User: The target is the toxin Doc from Bacillota.

Target sequence: MKRLTRHQVLRLHTMLINETGGCYGLRDEGLLDSALNAPFQSFDGEDLYQTVPAKAARLGFSLINNHAFIDGNKRIGILVMLTFLEMNGFTPDCTDDELIQLGLQLAAGQMDDRQLLDWIIDHV

Starting minibinder: MESKELKEELEKLKKAIKAFNIFIRFIRIITSGGKPPSPEAVKEYLELMKEIVEDNEDDDDDE

This is the structural model for those sequences.
């Protein structure tokens, strides 16, 4: 399974701020590490998130909600989630309007990781 | 040997192209006025996608 490193996510974040505006900077390295590791946690020897879509949903949700960056936490969470899906052979089949609505729902705090997983499953 | 290496490079390219398409769409959507990403951002993203595929070569379960 393909994974993004901390360094790679930091590069993506800097790129996003360059392109879309906002403040650079990582506010809390521990919160970033927590978000990147959460999809791969296990309990009693069994993965909590067993599929690529489930891992992607947790990754996106944790990056958005952990607030590890000074700015752009929602943008980086969505981009990293989409990149993770593509790298692992899952290409979301959605319209631009559907992608916009996903972004709006996540930005409004209207979507938890289970709802995000359901969205991914409906579009891959 | 060369055929195996060529197949691996083609697969890396396919993944980069797919991720590139979603990157362009996402940037256009979140940028006011639907502006595409700059050439510098496109180059950086493609280099990053190539790096991700290379860093994960040893984790390929097909081998």

Model: All structures and binding changes here are computational predictions, not measurements.

User: What about tryptophan in place of the binder's Phe26 and glutamate in place of Asp60?

Model: Phe26, on helix 1, rests against target Arg75, Ile78 and Leu79, while Asp60, in the tail, has no steady partner. Predicted binding is about the same, so the starting design remains the incumbent, the best so far. Tryptophan keeps those neighbors, hydrogen-bonds to the target's Arg75 backbone and reaches its Leu99, suggesting room for bulk but little reward.

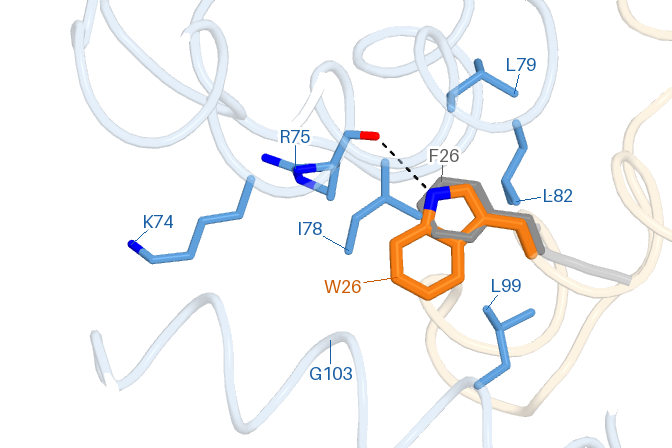
Tryptophan in place of Phe26, with the old side chain gray, the new one orange and target residues, including Arg75, Ile78 and Leu79, blue. The close-ups each come from a single predicted structure, whose polar contacts are dashed; some don't hold up in repeat predictions, and the text doesn't count them.

User: On helix 2, methionine in place of Leu48, asparagine in place of Glu51 and arginine in place of Asn56?

Model: Leu48 touches target Gln8, Arg11 and Leu12, Glu51 pairs with that arginine, and Asn56 meets target Lys2 and Arg3. The mutant is expected to bind comparably and is set aside. Methionine keeps leucine's contacts while the other two positions lose theirs, which therefore seem dispensable.

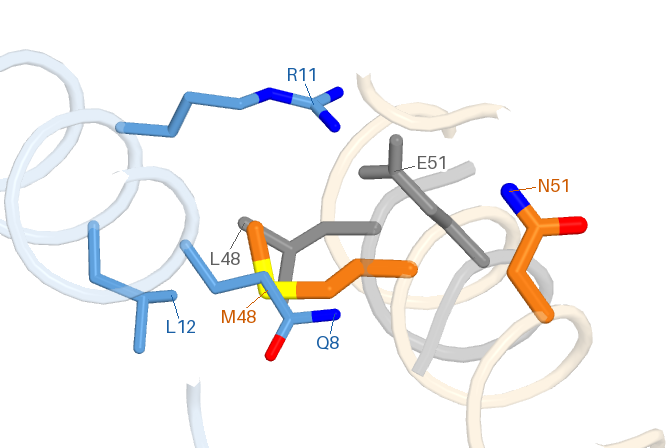
Methionine in place of Leu48 and asparagine in place of Glu51, by target Gln8, Arg11 and Leu12.

User: Threonine in place of Phe23 and glutamate in place of Arg25?

Model: On helix 1, Phe23 touches target Met15, and Arg25 bonds to the target's Cys94 backbone and forms a salt bridge with its Asp96. This mutant is predicted to bind worse. It cannot be placed reliably, but repulsion from target Asp96 and lost hydrophobic surface are plausible causes.

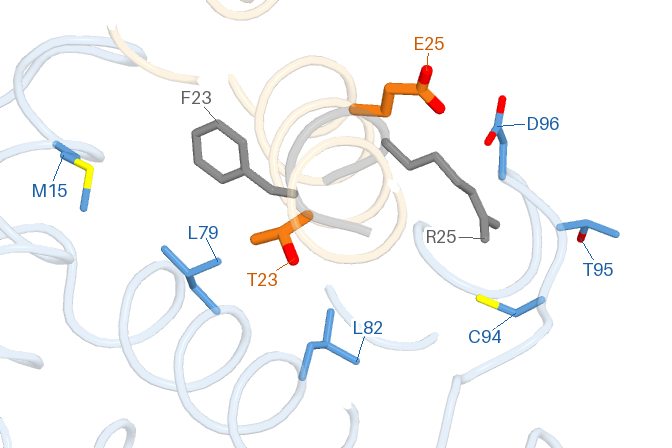
Glutamate in place of Arg25 and threonine in place of Phe23, with target Met15, Cys94 and Asp96.

User: Tyrosine in place of Ile30 and glutamine in place of Asn56?

Model: Ile30, late in helix 1, lies against target Thr20 and Arg75; Asn56 meets target Lys2 and the Arg3 backbone. The pair is predicted to strengthen binding, making this the incumbent. Both positions keep their partners, glutamine adds packing against target Arg3, and binder Ile27 reaches target Glu19. Either larger side chain may cover more surface.

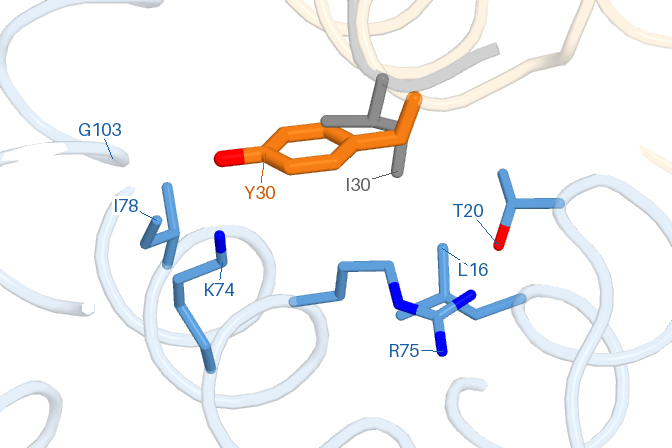
Tyrosine in place of Ile30, near target Thr20 and Arg75.

User: Glutamate in place of Asp55 and asparagine in place of Gln56?

Model: Late in helix 2, Asp55 grazes target Gln8, and Gln56 contacts target Lys2 and Arg3. Predicted binding hardly moves, so the incumbent stays. Glutamate only brushes the target and asparagine retains just target Lys2, suggesting a tolerant edge.

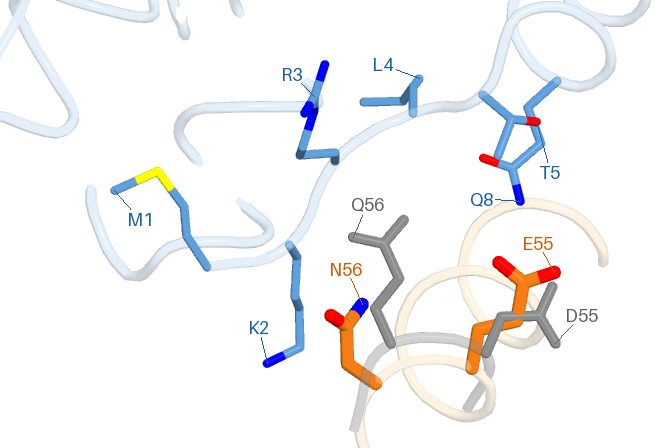
Asparagine in place of Gln56 and glutamate in place of Asp55, by target Lys2, Arg3 and Gln8.

User: Glutamine in place of Lys15, tryptophan in place of Arg25 and aspartate in place of Glu51?

Model: Lys15, on helix 1, skims target Thr91; Arg25 and Glu51 form salt bridges with target Asp96 and Arg11. Expected binding is similar, and nothing is kept. Both bridges go, but tryptophan hydrogen-bonds to target Asp96 and covers Cys94 and Leu99, while glutamine bonds to target Lys2, Glu86 and Met87. Gains may offset losses.

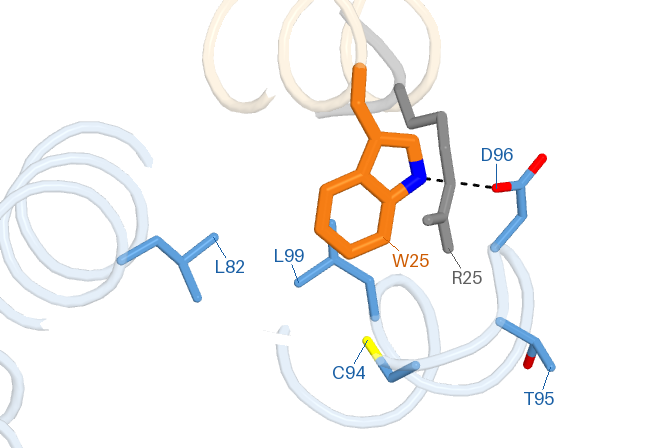
Tryptophan in place of Arg25, beside target Cys94, Asp96 and Leu99.

User: Asparagine in place of Tyr30, leucine in place of Ala41 and asparagine in place of Asp55?

Model: Tyr30 touches target Thr20 and Arg75, Ala41 on helix 2 touches target Met15 and Glu19, and Asp55 grazes target Gln8. This is a poorer predicted binder. Positions 30 and 41 keep their partners, but binder Ser38 loses its hydrogen bonds to target Glu19. Leucine may crowd that loop, or the small, polar Asn30 may pack less well.

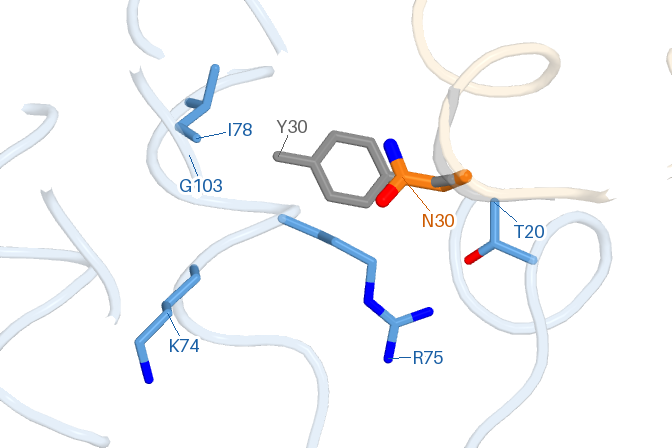
Asparagine in place of Tyr30, near target Thr20 and Arg75.

User: Threonine in place of Ala19 and lysine in place of Ile29?

Model: On helix 1, Ala19 meets target Glu86, and Ile29 sits against target Asp96, Leu99 and Ile100. The mutant is predicted to bind more weakly. Its pose is uncertain; a charge on that largely hydrophobic patch could be costly, though threonine may contribute.

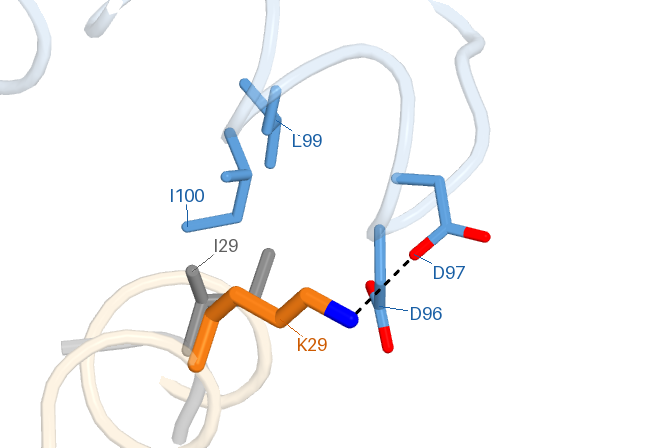
Lysine in place of Ile29, by target Asp96, Leu99 and Ile100.

User: Tyrosine in place of Lys18, leucine in place of Phe26 and phenylalanine in place of Tyr45?

Model: Lys18, on helix 1, pairs with target Asp93; Phe26 touches target Arg75, Ile78 and Leu79; Tyr45, on helix 2, touches target Leu12 and hydrogen-bonds to Thr83. The mutant is predicted to bind far better and becomes the incumbent. Tyr18 spreads over target Leu82, Glu86 and Thr91 and bonds to the Pro92 backbone. Leu26 fits against target Leu16, Ile78 and Leu79, and Phe45 against target Leu12 and Met15. Better hydrophobic packing probably helps, but no single substitution can be credited.

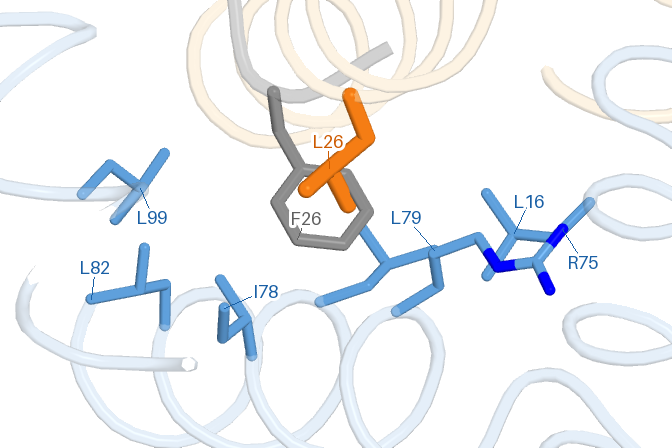
Leucine in place of Phe26, among target Leu16, Ile78 and Leu79.

User: Histidine in place of Arg28, and tyrosine in place of both Glu51 and Ile52?

Model: Arg28, on helix 1, pairs with target Asp96, and Glu51 with target Arg11; Ile52 nestles against target Leu4, Gln8 and Met87. These are predicted to weaken binding. Both salt bridges vanish, and Tyr52 meets target Lys2 and Met87, leaving Leu4. Lost charge pairing or an ill-fitting ring could be responsible.

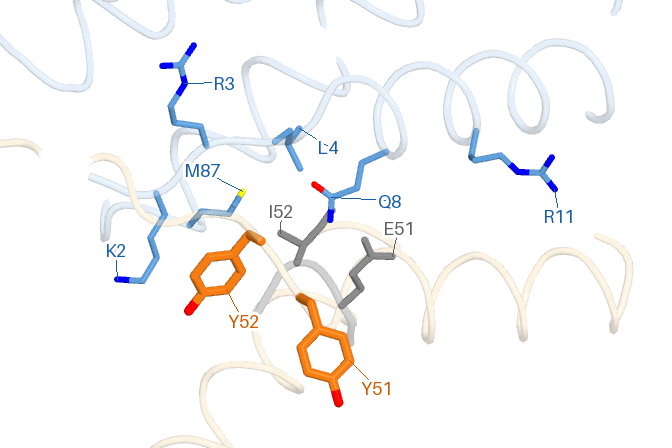
Tyrosine in place of Ile52 and Glu51, with target Leu4, Gln8, Arg11 and Met87.

User: Leucine in place of Tyr30 and asparagine in place of Phe45?

Model: Tyr30 contacts target Thr20 and Arg75, and Phe45 target Leu12 and Met15. Predicted binding is level, so the incumbent holds. Leucine keeps tyrosine's partners, while asparagine keeps only target Met15. Neither ring appears essential.

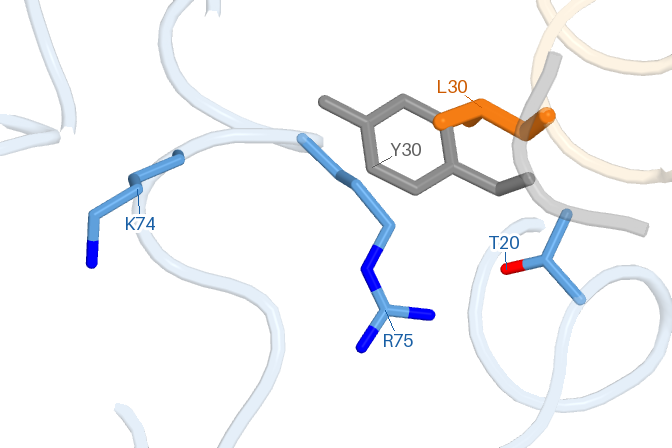
Leucine in place of Tyr30, near target Thr20, Lys74 and Arg75.

User: Histidine in place of Leu48 and asparagine in place of Gln56?

Model: Leu48 lies across target Gln8, Arg11, Leu12 and Met15, and Gln56 touches target Lys2. This mutant is predicted to bind more tightly and takes over as incumbent. Histidine preserves the packing and adds hydrogen bonds to target Arg11 and the Gln8 backbone, which may suit this partly polar patch. Asparagine could also help, gaining target Met87 and the Arg3 backbone.

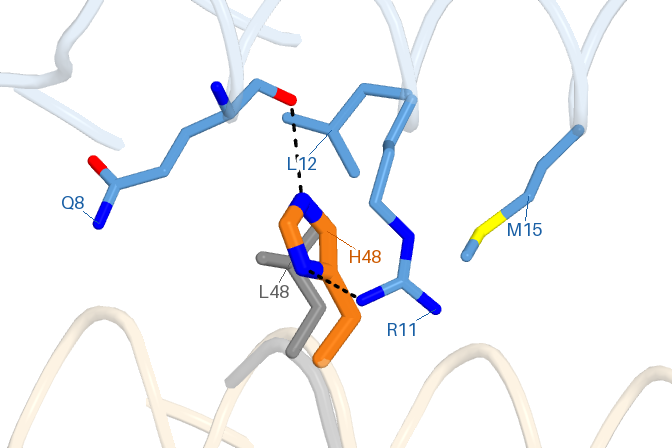
Histidine in place of Leu48, against target Gln8, Arg11, Leu12 and Met15.

User: Aspartate in place of Ser38 and glutamate in place of Ile52?

Model: Ser38, between the helices, brushes target Glu19; Ile52 contacts target Leu4, Gln8 and Met87. The result is expected to be a far weaker binder, with no dependable pose. Aspartate may repel target Glu19, and glutamate would put a charge among hydrophobic residues.

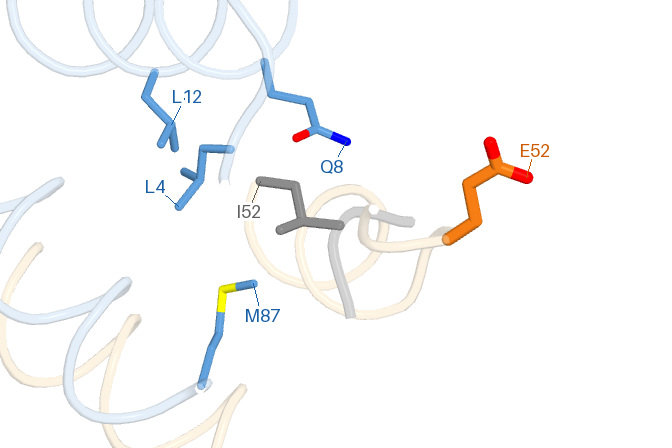
Glutamate in place of Ile52, laid onto the incumbent's pose, near target Leu4, Gln8 and Met87.

User: Leucine in place of both Glu44 and Asp60, and glutamine in place of Asp62?

Model: Glu44, on helix 2, pairs with target Arg11 and touches Met15. In the tail, Asp60 now pairs with target Lys2, and Asp62 bonds to the target's Met1 backbone. Predicted binding is essentially unchanged, and the incumbent stays. All these polar links disappear, so they probably add little, perhaps because water competes for them.

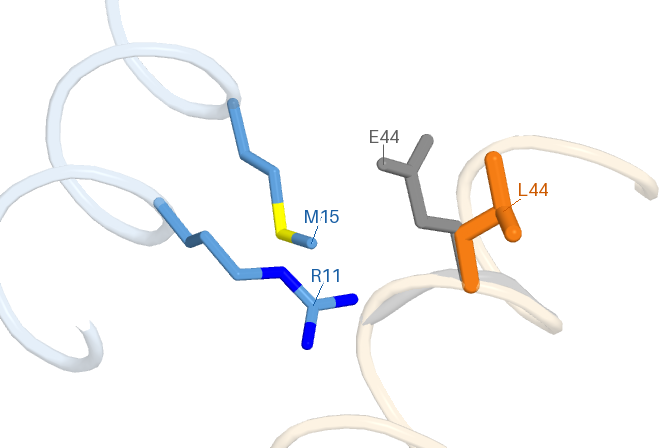
Leucine in place of Glu44, by target Arg11 and Met15.

User: Histidine in place of both Arg25 and Ile52, and methionine in place of Ile29?

Model: Arg25 engages target Cys94, Thr95, Asp96 and Leu99; Ile29 touches target Asp96, Leu99 and Ile100; Ile52 meets target Leu4, Gln8 and Met87. The mutant is predicted to bind far worse. Its contacts are unclear, but histidine lacks arginine's reach, and both isoleucine sites may favor a compact hydrophobic shape.

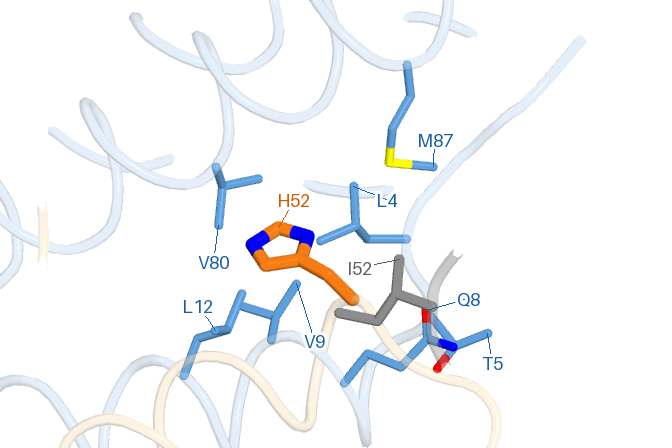
Histidine in place of Ile52, laid onto the incumbent's pose, near target Leu4, Gln8 and Met87.

User: Tyrosine in place of Arg25, histidine in place of Leu26 and valine in place of Ile29?

Model: Arg25 and Ile29 share target Asp96 and Leu99, while Leu26 sits among target Leu16, Arg75, Ile78 and Leu79. This is a much poorer predicted binder, again without a trustworthy pose. Polar histidine may suit that greasy pocket badly, and the other substitutions may loosen the neighboring contacts.

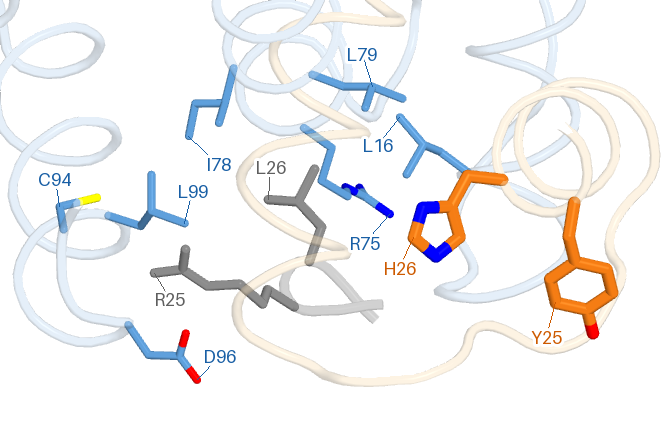
Histidine in place of Leu26 and tyrosine in place of Arg25, laid onto the incumbent's pose, with target Leu16, Leu79 and Asp96.

User: Phenylalanine in place of Tyr18 and leucine in place of Met49?

Model: Tyr18 covers target Leu82, Glu86 and Thr91 and bonds to the Pro92 backbone; Met49, on helix 2, touches target Thr83. The pair is predicted to weaken binding greatly. Phenylalanine keeps the packing but loses the hydrogen bond, and leucine finds no steady partner. Either the missing hydroxyl or the shorter reach could explain it.

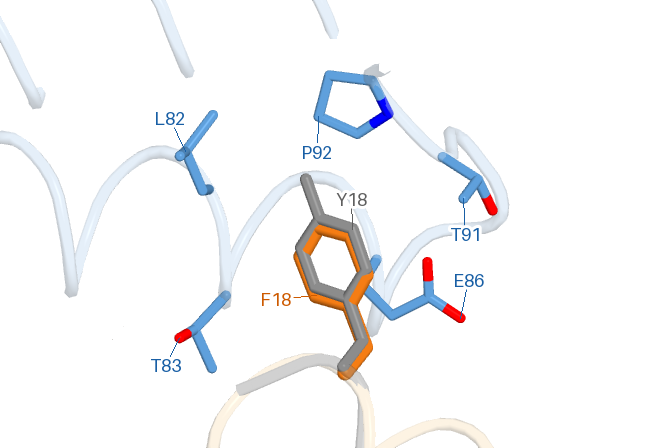
Phenylalanine in place of Tyr18, by target Leu82, Glu86, Thr91 and Pro92.

User: Serine in place of Arg25 and arginine in place of Glu44?

Model: Arg25 bonds to the target's Cys94 and Thr95 backbone, pairs with its Asp96 and touches its Leu99; Glu44 pairs with target Arg11. The mutant is expected to be a weaker binder. Serine makes only a hydrogen bond to target Asp96, and Arg44 merely skims target Met15. Serine is probably too short, and Arg44 may repel target Arg11.

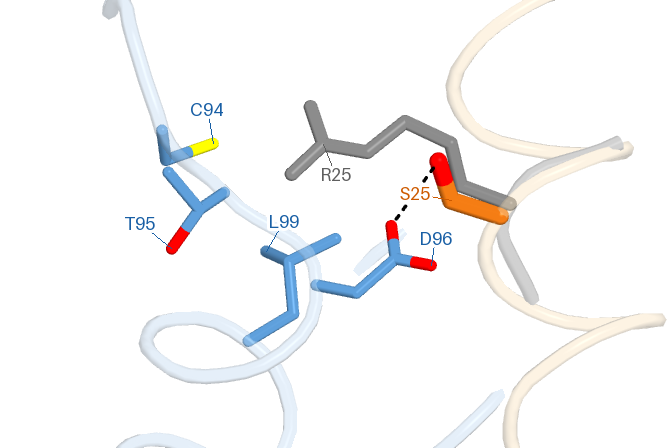
Serine in place of Arg25, beside target Cys94, Thr95, Asp96 and Leu99.

User: Which design is best overall?

Model: The incumbent, which is predicted to bind far better than the start. It carries Tyr18, Leu26, Tyr30, Phe45 and His48, with Asn56 restored.

Its sequence: MESKELKEELEKLKKAIYAFNIFIRLIRIYTSGGKPPSPEAVKEFLEHMKEIVEDNEDDDDDE

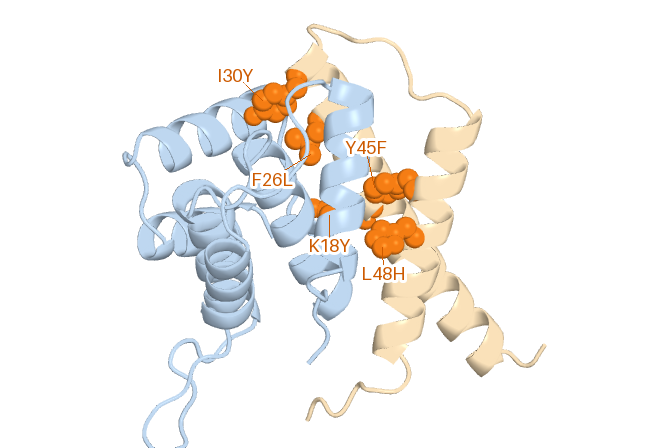
The final complex, with the target pale blue, the binder pale orange and side chains that differ from the start as orange spheres.

User: What does this target want from a binder?

Model: The predictions favor two helices with hydrophobic cores of contact, edged by hydrogen bonds to the target's backbone. Because substitutions came in groups, each position's preference is an inference.

On helix 1, they favor tyrosine at 18, reaching target Pro92; a hydrophobic residue such as leucine at 26, against target Ile78 and Leu79; and isoleucine at 29, against target Leu99 and Ile100. Position 25 suits a large hydrogen-bond donor, arginine or tryptophan, facing target Asp96, and 30 accepts tyrosine or leucine. On helix 2, they favor histidine at 48 by target Gln8 and Arg11, methionine at 49 by target Thr83, and isoleucine at 52 against target Leu4 and Met87.

Salt bridges from binder positions 44, 51 and 60 appear optional. The predictions argue against charged or polar side chains at 26, 29 and 52, acids facing target Asp96 or Glu19, and trimming the binder's Tyr18 and Met49 together.